Substitutions in a helical minibinder against a LuxR-related regulator

The most distinctive residue of this site is a tyrosine, set in a loop between helices and offering a binder both an aromatic ring and a backbone for hydrogen bonding. It belongs to a LuxR C-terminal-related transcriptional regulator from Actinomycetota, of which the sequence here may be a single domain. Every structure and every conclusion about binding that follows comes from computational prediction, and none from measurement.

Target sequence: MPEPLLEPLSESETRLLRYLPTNLSVPEIAEELYVAASTAKTHVKHIYGKLGVHSRAEAVERARALGLLAPSSLERR

The starting design is a minibinder of 68 residues: SLSAAKFAELLAMSPAELDELQREVRGNQEELIREAEEEGDEERKRRAEEEKREVMRDFEAAKARLAA

This is the structural model for those sequences.
């Protein structure tokens, strides 16, 4: 059972979270957000901590379960 | 600062598109600074402030190049 969030994601973390389901690497996400790769890495670490996960795949799965991402469009993703 | 590929993308925009994007990115950068400040993370705040300056400088350089 996924645990509820104890602390909500910030707006910046939510913005980055939207890219985690894509095929972009973290450095590529950083470029799309106009931030340094180190900034993006810090945000990814904070997202994982807040979601209680340890990988990108887990983060996407957890975020979908919590309604933080659009559900998989009509084909599950 | 922006990668060469990202900077080239800026140079391909109209001036109006570039201004709109710059405003959006500036707002997002200001939000990163506020979030670091709220968490008391002084290192992250300083990095975000420096990054905002660098990114805004790249936007200004792109605008200057398009005006030339």
């Amino acid at each position: 059972m996924p645990e509820p969030l104890l602390e909500p994601l910030s707006e910046s973390e939510t913005r980055l979270l939207r890219y985690l389901p894509t095929n972009l690497s973290v450095p590529e996400i950083a470029e799309e957000l106009y931030v340094a790769a180190s900034t993006a890495k810090t945000h990814v670490k904070h997202i994982y901590g807040k979601l209680g996960v340890h990988s990108r795949a887990e983060a996407v799965e957890r975020a979908r379960a919590l309604g933080l991402l659009a559900p998989s469009s009509l084909e599950r993703r | 600062s922006l990668s060469a590929a990202k900077f080239a993308e800026l140079l391909a925009m109209s001036p109006a598109e570039l201004d709109e994007l710059q405003r959006e990115v500036r707002g997002n950068q200001e939000e990163l600074i506020r979030e670091a400040e709220e968490e008391g993370d002084e290192e992250r705040k300083r990095r975000a402030e420096e990054e905002k300056r660098e990114v805004m400088r790249d936007f200004e350089a792109a605008k200057a190049r398009l005006a030339a």

The tyrosine is the target's Tyr34. At the start, the binder surrounds it with Leu2 from the opening loop, Lys6 from the first helix, Leu21 and Val25 from the second, and Phe59 from the third. Further along, the binder's second helix passes the target's Ser10, Glu11, Ser12, Arg15 and His43, while its third meets the target's Val35, Ala36 and Thr39. Each candidate carries substitutions in the binder, made on the best design so far and compared with it.

1. With tyrosine in place of Leu32 and alanine in place of Val55, the first candidate is expected to be a much weaker binder. Leu32, in the second helix, rests against the target's Ser12 and His43; tyrosine keeps these neighbours and adds Val35. In the third helix, alanine gives up the faint contact of Val55 with the target's Tyr34. The larger ring may crowd its site, but the two effects cannot be separated, and the starting design stands.

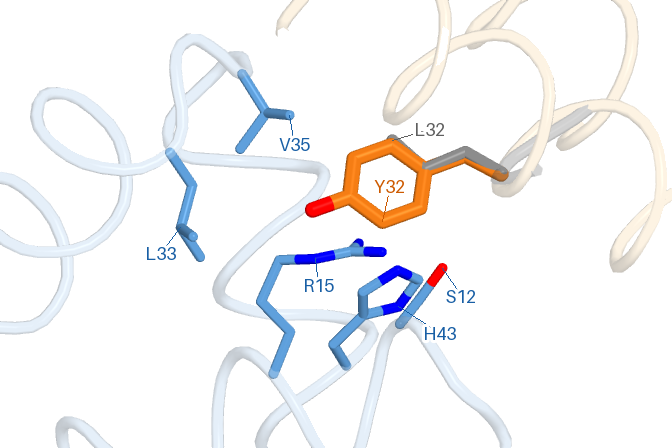
Tyrosine in place of Leu32 near the target's Ser12, Val35 and His43, with the old side chain gray, the new one orange and target residues blue. Dashes in these pictures mark polar contacts in a single prediction; a bond that most other predictions lack is treated as absent in the text.

2. Glutamine in place of Glu31, in the second helix, is predicted to strengthen binding. The glutamate forms a salt bridge with the target's Arg15, but also lies against the target's Glu11, which shares its negative charge. Glutamine, similar in shape but neutral, stays against Glu11 and forgoes the bridge. Relief of the repulsion seems to be worth more than the lost ion pair. This candidate becomes the best design so far.

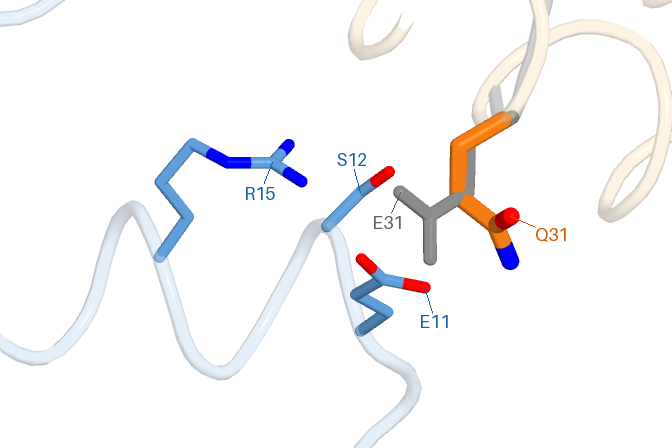
Glutamine in place of Glu31, with the target's Glu11, Ser12 and Arg15.

3. Histidine in place of the new Gln31 is predicted to diminish binding sharply. It keeps the contact with the target's Glu11 and adds a hydrogen bond to it, while the binder's Leu32 gains contact with the target's Thr39. These gains do not explain the result, though a rigid ring may fit less easily here than a flexible amide. Gln31 stays.

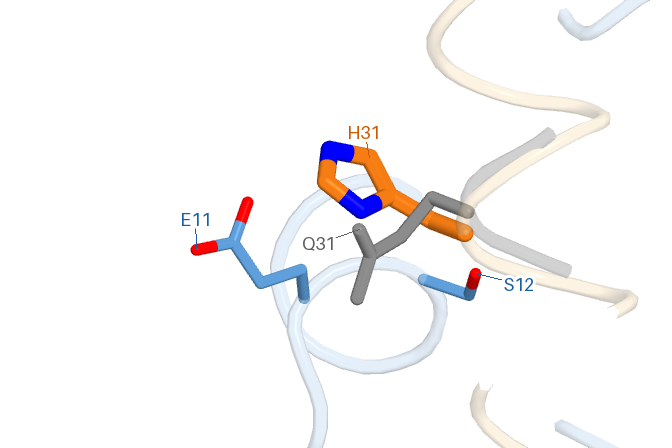
Histidine in place of Gln31, beside the target's Glu11 and Ser12.

4. The candidate with isoleucine in place of Leu32 is expected to be a stronger binder. Where leucine leans on the target's Ser12 and His43, isoleucine only brushes Ser12, Val35, Thr39 and His43. The two are equal in size and similarly hydrophobic, so shape is the likely cause: branching next to the backbone may let the helix settle more comfortably. Ile32 joins Gln31 in the best design so far.

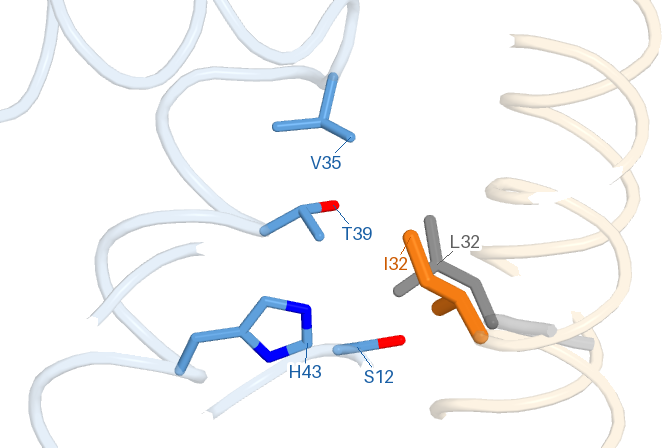
Isoleucine in place of Leu32, among the target's Ser12, Val35, Thr39 and His43.

5. Valine in place of Leu21, together with arginine in place of Val25, is predicted to weaken binding greatly. Both original residues project from the second helix onto the target's Tyr34, and after the change the binder cannot be placed reliably. Shortening one side chain and putting a long, charged one at the other position plausibly spoils the ring's hydrophobic surroundings, although either could be responsible. Neither is kept.

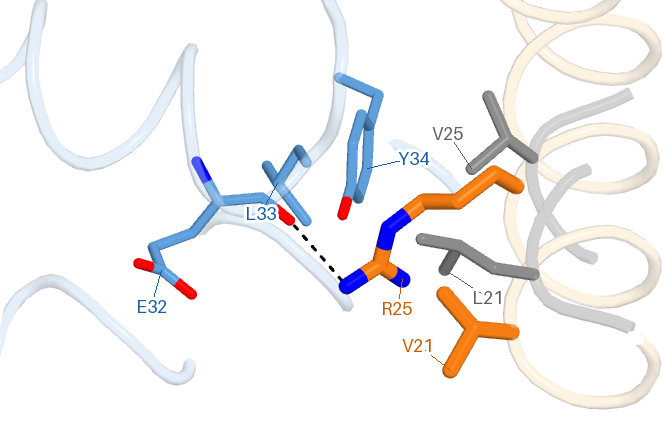
Valine in place of Leu21 and arginine in place of Val25, with the target's Glu32, Leu33 and Tyr34.

6. Glutamate in place of Leu2 gives what is expected to be a far weaker binder. The leucine, in the opening loop, lies against the target's Tyr34; with glutamate, no dependable arrangement of the complex emerges. The substitution removes a nonpolar contact and brings negative charge near the target's Glu28 and Glu31, both of which are probably costly. Leu2 is retained.

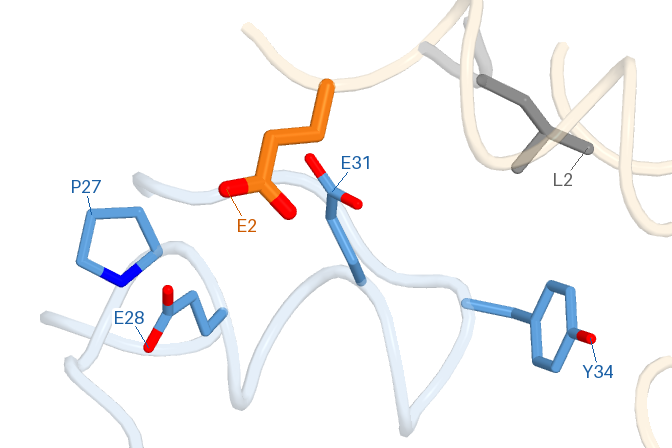
Glutamate in place of Leu2, overlaid on the earlier design's pose, with the target's Pro27, Glu28, Glu31 and Tyr34.

7. Combining histidine in place of Gln31 with valine in place of Ile32 is predicted to diminish binding severely. Before the change, Gln31 meets the target's Glu11 and Ile32 lightly touches the surface around the target's His43; afterwards, the binder's position is uncertain. Histidine alone is already very unfavorable in candidate 3, so little can be concluded about valine. The pair is set aside.

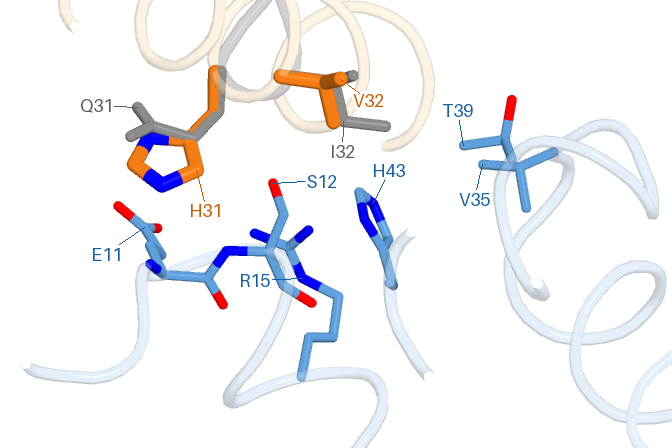
Histidine in place of Gln31 and valine in place of Ile32, overlaid on the earlier pose near the target's Glu11, Ser12 and His43.

8. Arginine in place of Glu35 and tyrosine in place of Glu51 are together predicted to weaken binding by a wide margin. From the second helix, Glu35 hydrogen-bonds to the target's Ser10 and Ser12 and to the backbone of Glu11 and Ser12. A carboxylate suits such hydrogen-bond donors, whereas arginine, a donor itself, makes no lasting contact. In the third helix, tyrosine lies along the target's Tyr34, Val35 and Ala36, trading the glutamate's bonds to Thr39 and the Ala36 backbone for one to the Val35 backbone. The binder's Asn28 and Gln31 also lose packing contacts. The lost Glu35 network is a likely cause, though not an isolated one, and both glutamates stay.

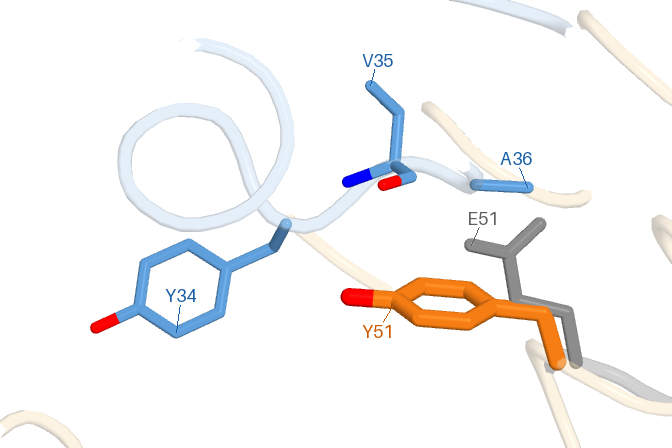
Tyrosine in place of Glu51 beside the target's Tyr34, Val35 and Ala36, with the old binder overlaid on the new pose.

9. With arginine in place of Leu10, in the first helix, the design is expected to be a much weaker binder. Leucine just grazes the target's Tyr34. Arginine forms a salt bridge with the target's Glu32 and hydrogen bonds to Tyr34 and the Glu31 backbone. Meanwhile the binder's Lys6 leaves the tyrosine ring and its Phe7 moves into contact. The new bonds may come at the price of a disturbed fit around the ring. Leu10 remains.

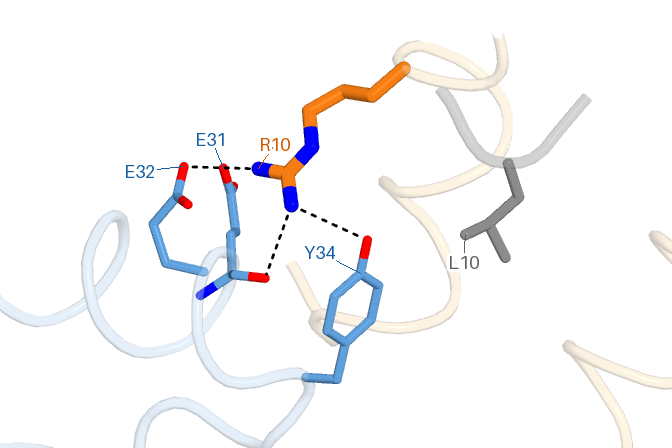
Arginine in place of Leu10 near the target's Glu31, Glu32 and Tyr34, with the old binder overlaid on the new pose.

10. A candidate carrying histidine in place of Lys6 and tyrosine in place of Gln29 is predicted to bind far more weakly. Lys6 forms a salt bridge with the target's Glu32 and lies against its Glu31 and Tyr34, while Gln29, in the second helix, hydrogen-bonds to the Tyr34 backbone. The variant finds no convincing position on the target. Histidine lacks the reach and steady charge of lysine, and tyrosine is much bulkier than glutamine, so either may be at fault. Neither is carried forward.

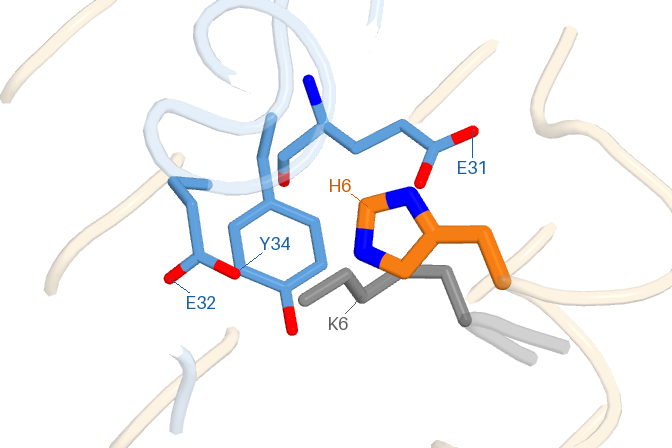
Histidine in place of Lys6, with the target's Glu31, Glu32 and Tyr34.

11. Alanine in place of Leu2, paired with glutamine in place of Glu35, is predicted to diminish binding greatly. The prediction no longer settles on a trustworthy complex. Alanine is probably too short to cover the target's Tyr34 as leucine does, and an amide is a poorer acceptor than a carboxylate for the donors around the target's Ser10 and Ser12. The share of each is unknown, and the best design so far is unchanged.

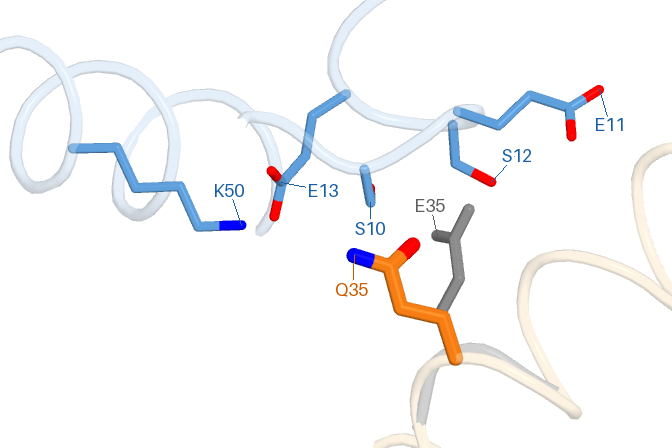
Glutamine in place of Glu35, overlaid on the earlier pose, with the target's Ser10, Glu11, Ser12 and Glu13.

12. Alanine in place of Arg44 and asparagine in place of Glu51 are together predicted to boost binding. Arg44 only skims the target's Thr42, His43 and His46, and alanine has no persistent contact. Asn51 stays against the target's Val35 and Ala36, but hydrogen-bonds to the Tyr34 backbone instead of to Thr39 and the Ala36 backbone. Elsewhere, the binder's Ile32 settles against the target's His43, its Val55 against Tyr34, and its Arg47 bonds to Ser38. The smaller side chains may allow closer seating, though neither can be credited alone. Both enter the best design so far.

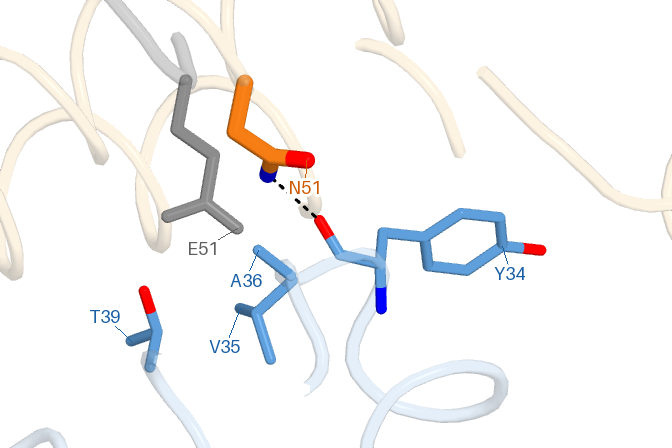
Asparagine in place of Glu51, with the target's Tyr34, Val35, Ala36 and Thr39.

13. Restoring leucine in place of Ile32 and glutamate in place of Asn51 is predicted to weaken binding. Leucine touches the target's Ser12 as well as His43, and glutamate recovers its bonds to Thr39 and the Ala36 backbone at the expense of the Tyr34 backbone bond. The binder's Arg47 loses the target's Ser38, and its Val55 loses Tyr34. Since Ala44 is still present, it is evidently not enough to hold those contacts. Ile32 and Asn51 are kept.

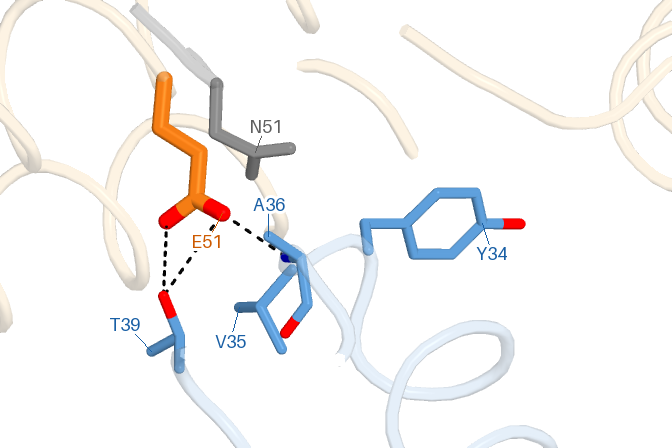
Glutamate in place of Asn51, with the target's Tyr34, Val35, Ala36 and Thr39.

14. Returning glutamate in place of Gln31 yields what is expected to be a weaker binder. Either residue lies against the target's Glu11, and this time the glutamate forms no salt bridge with Arg15. The binder's Ser3 and Lys6 gain contacts with the target's Glu31 and Glu32 respectively, while its Leu21 slips off Tyr34. The result agrees with candidate 2 in suggesting that an acid is unwelcome beside Glu11, and Gln31 stays.

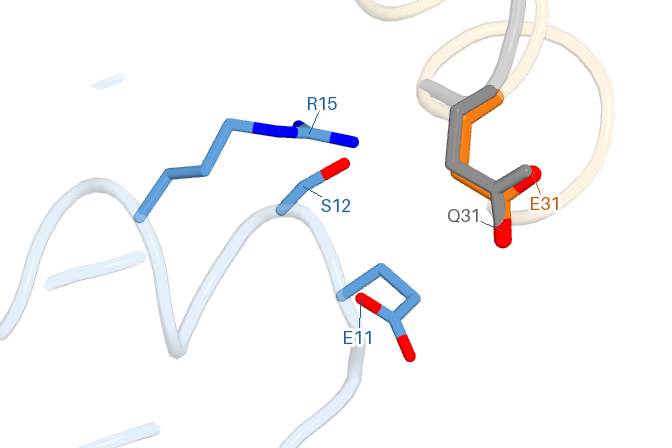
Glutamate in place of Gln31, with the target's Glu11, Ser12 and Arg15.

15. Phenylalanine in place of Ile32, with glutamine in place of Glu39, is predicted to weaken binding substantially. The ring extends the contact from the target's His43 to Ser12, Val35 and Thr39. Glutamine removes a like-charge approach to the target's Glu13 and just reaches His46, while the binder's Arg47 loses its bond to Ser38. As in candidate 1, an aromatic at position 32 may wedge the surfaces apart, but again a second substitution clouds the inference. Both are dropped.

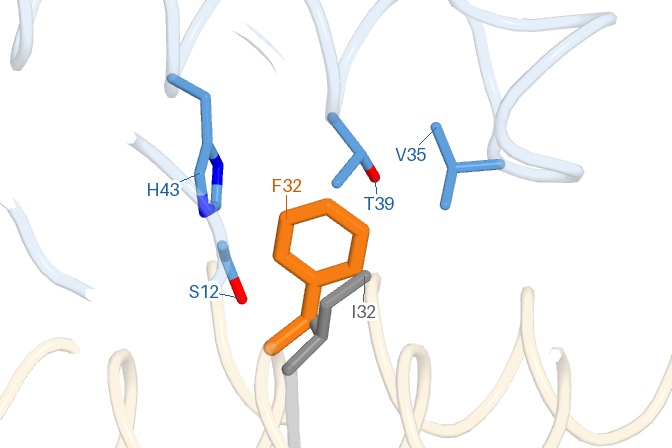
Phenylalanine in place of Ile32, among the target's Ser12, Val35, Thr39 and His43.

16. Tryptophan in place of Asn28, in the second helix, is expected to make a far weaker binder. Asparagine lies against the target's Arg15 and hydrogen-bonds to it. Tryptophan spreads over the target's Ser12, Arg15, Leu33 and Val35 and bonds to the Leu33 backbone instead, while the binder's Ile32 loses its hold on His43. The large ring probably displaces the helix, at a cost its wider contact does not repay. Asn28 is retained.

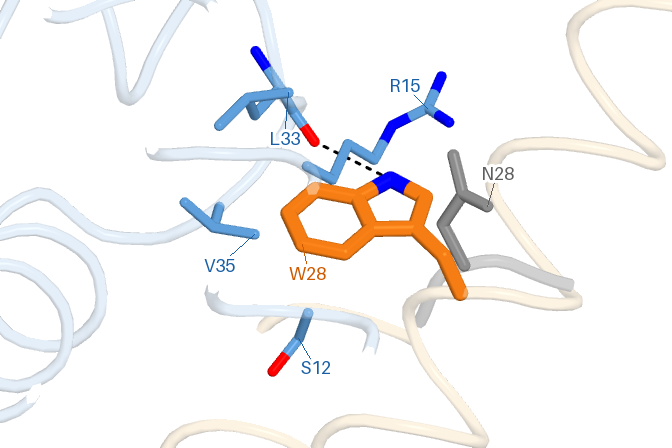
Tryptophan in place of Asn28, with the target's Ser12, Arg15, Leu33 and Val35.

17. Alanine in place of Ile32 is predicted to diminish binding steeply. The contact with the target's His43 disappears, leaving only a glancing touch on Ser12. The binder's Arg47 also loses the target's Ser38, although its Ser3 gains a bond to the target's Glu31. A methyl group appears too small to fill this space, and Ile32 stays.

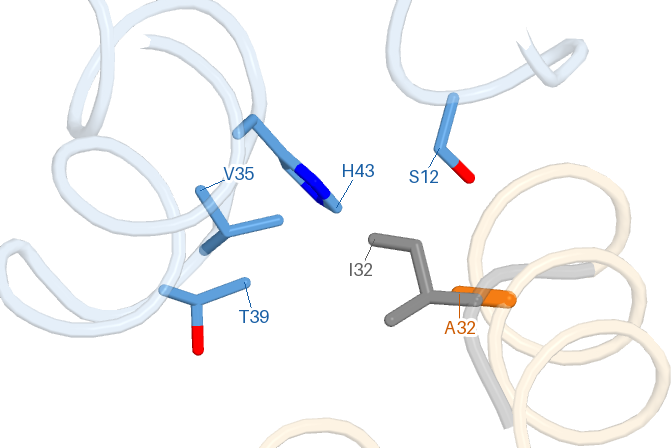
Alanine in place of Ile32, with the target's Ser12, Val35, Thr39 and His43.

18. With tyrosine in place of Phe59, in the third helix, the candidate is expected to be a much weaker binder. Phenylalanine rests against the target's Tyr34, and the variant cannot be positioned with any assurance. Only a hydroxyl has been added, which suggests that this nonpolar setting has no room for it or no partner to offer. Phe59 is kept.

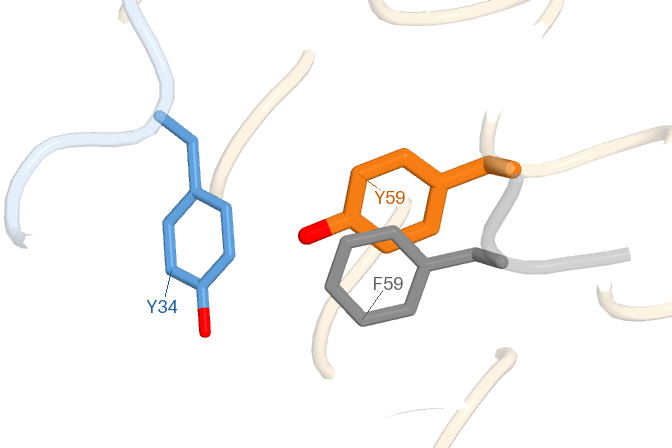
Tyrosine in place of Phe59, beside the target's Tyr34.

19. Valine in place of Ile32 is predicted to leave binding about the same. It preserves the contact with the target's His43, although the binder's Leu21 loses its contact with Tyr34. Valine branches next to the backbone as isoleucine does, which supports the idea that this shape suits the position and points to histidine as the likelier problem in candidate 7. With no clear gain, Ile32 remains.

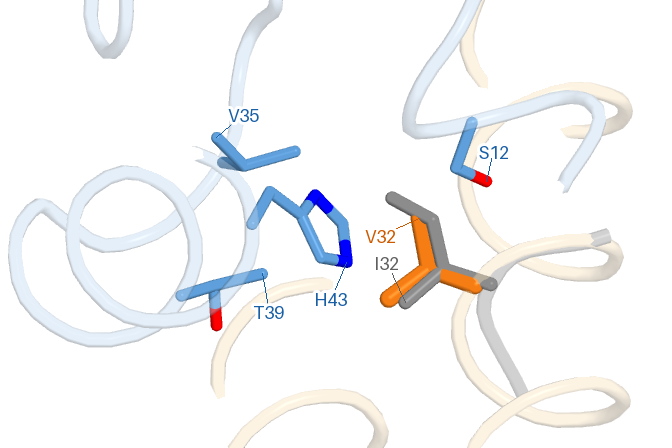
Valine in place of Ile32, with the target's Ser12, Val35, Thr39 and His43.

The best design overall is candidate 12, which differs from the start by Gln31, Ile32, Ala44 and Asn51. It is expected to be a far stronger binder than the starting design, and its interface is predicted with confidence.

Final sequence: SLSAAKFAELLAMSPAELDELQREVRGNQEQIIREAEEEGDEEAKRRAEENKREVMRDFEAAKARLAA

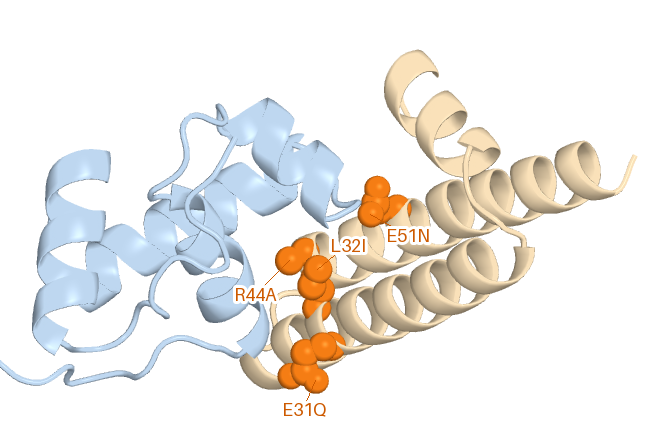
The final complex, with the target pale blue, the binder pale orange and the side chains that differ from the start as orange spheres.

For this target, the predictions favor a close, largely nonpolar enclosure of Tyr34, supplied by the binder's Leu2, Leu21, Val25, Val55 and Phe59. The binder's Lys6 borders the ring and pairs with the target's Glu32, while the amides of Gln29 and Asn51 bond to the tyrosine's backbone. A new charge at binder position 2 or 10, or a hydroxyl on the ring at 59, is predicted to weaken binding greatly.

Along the binder's second helix, the predictions favor a small polar residue at 28 facing the target's Arg15, glutamine at 31 beside the target's Glu11, and isoleucine or valine at 32 against the target's His43. They also favor keeping the carboxylate at 35 for the target's Ser10 and Ser12, although it is only ever changed alongside another residue. The choices to avoid are tryptophan at 28, glutamate or histidine at 31, and alanine or, less certainly, an aromatic at 32. Throughout, modelled binding benefits more from side chains that fit the available space than from larger ones that add contacts.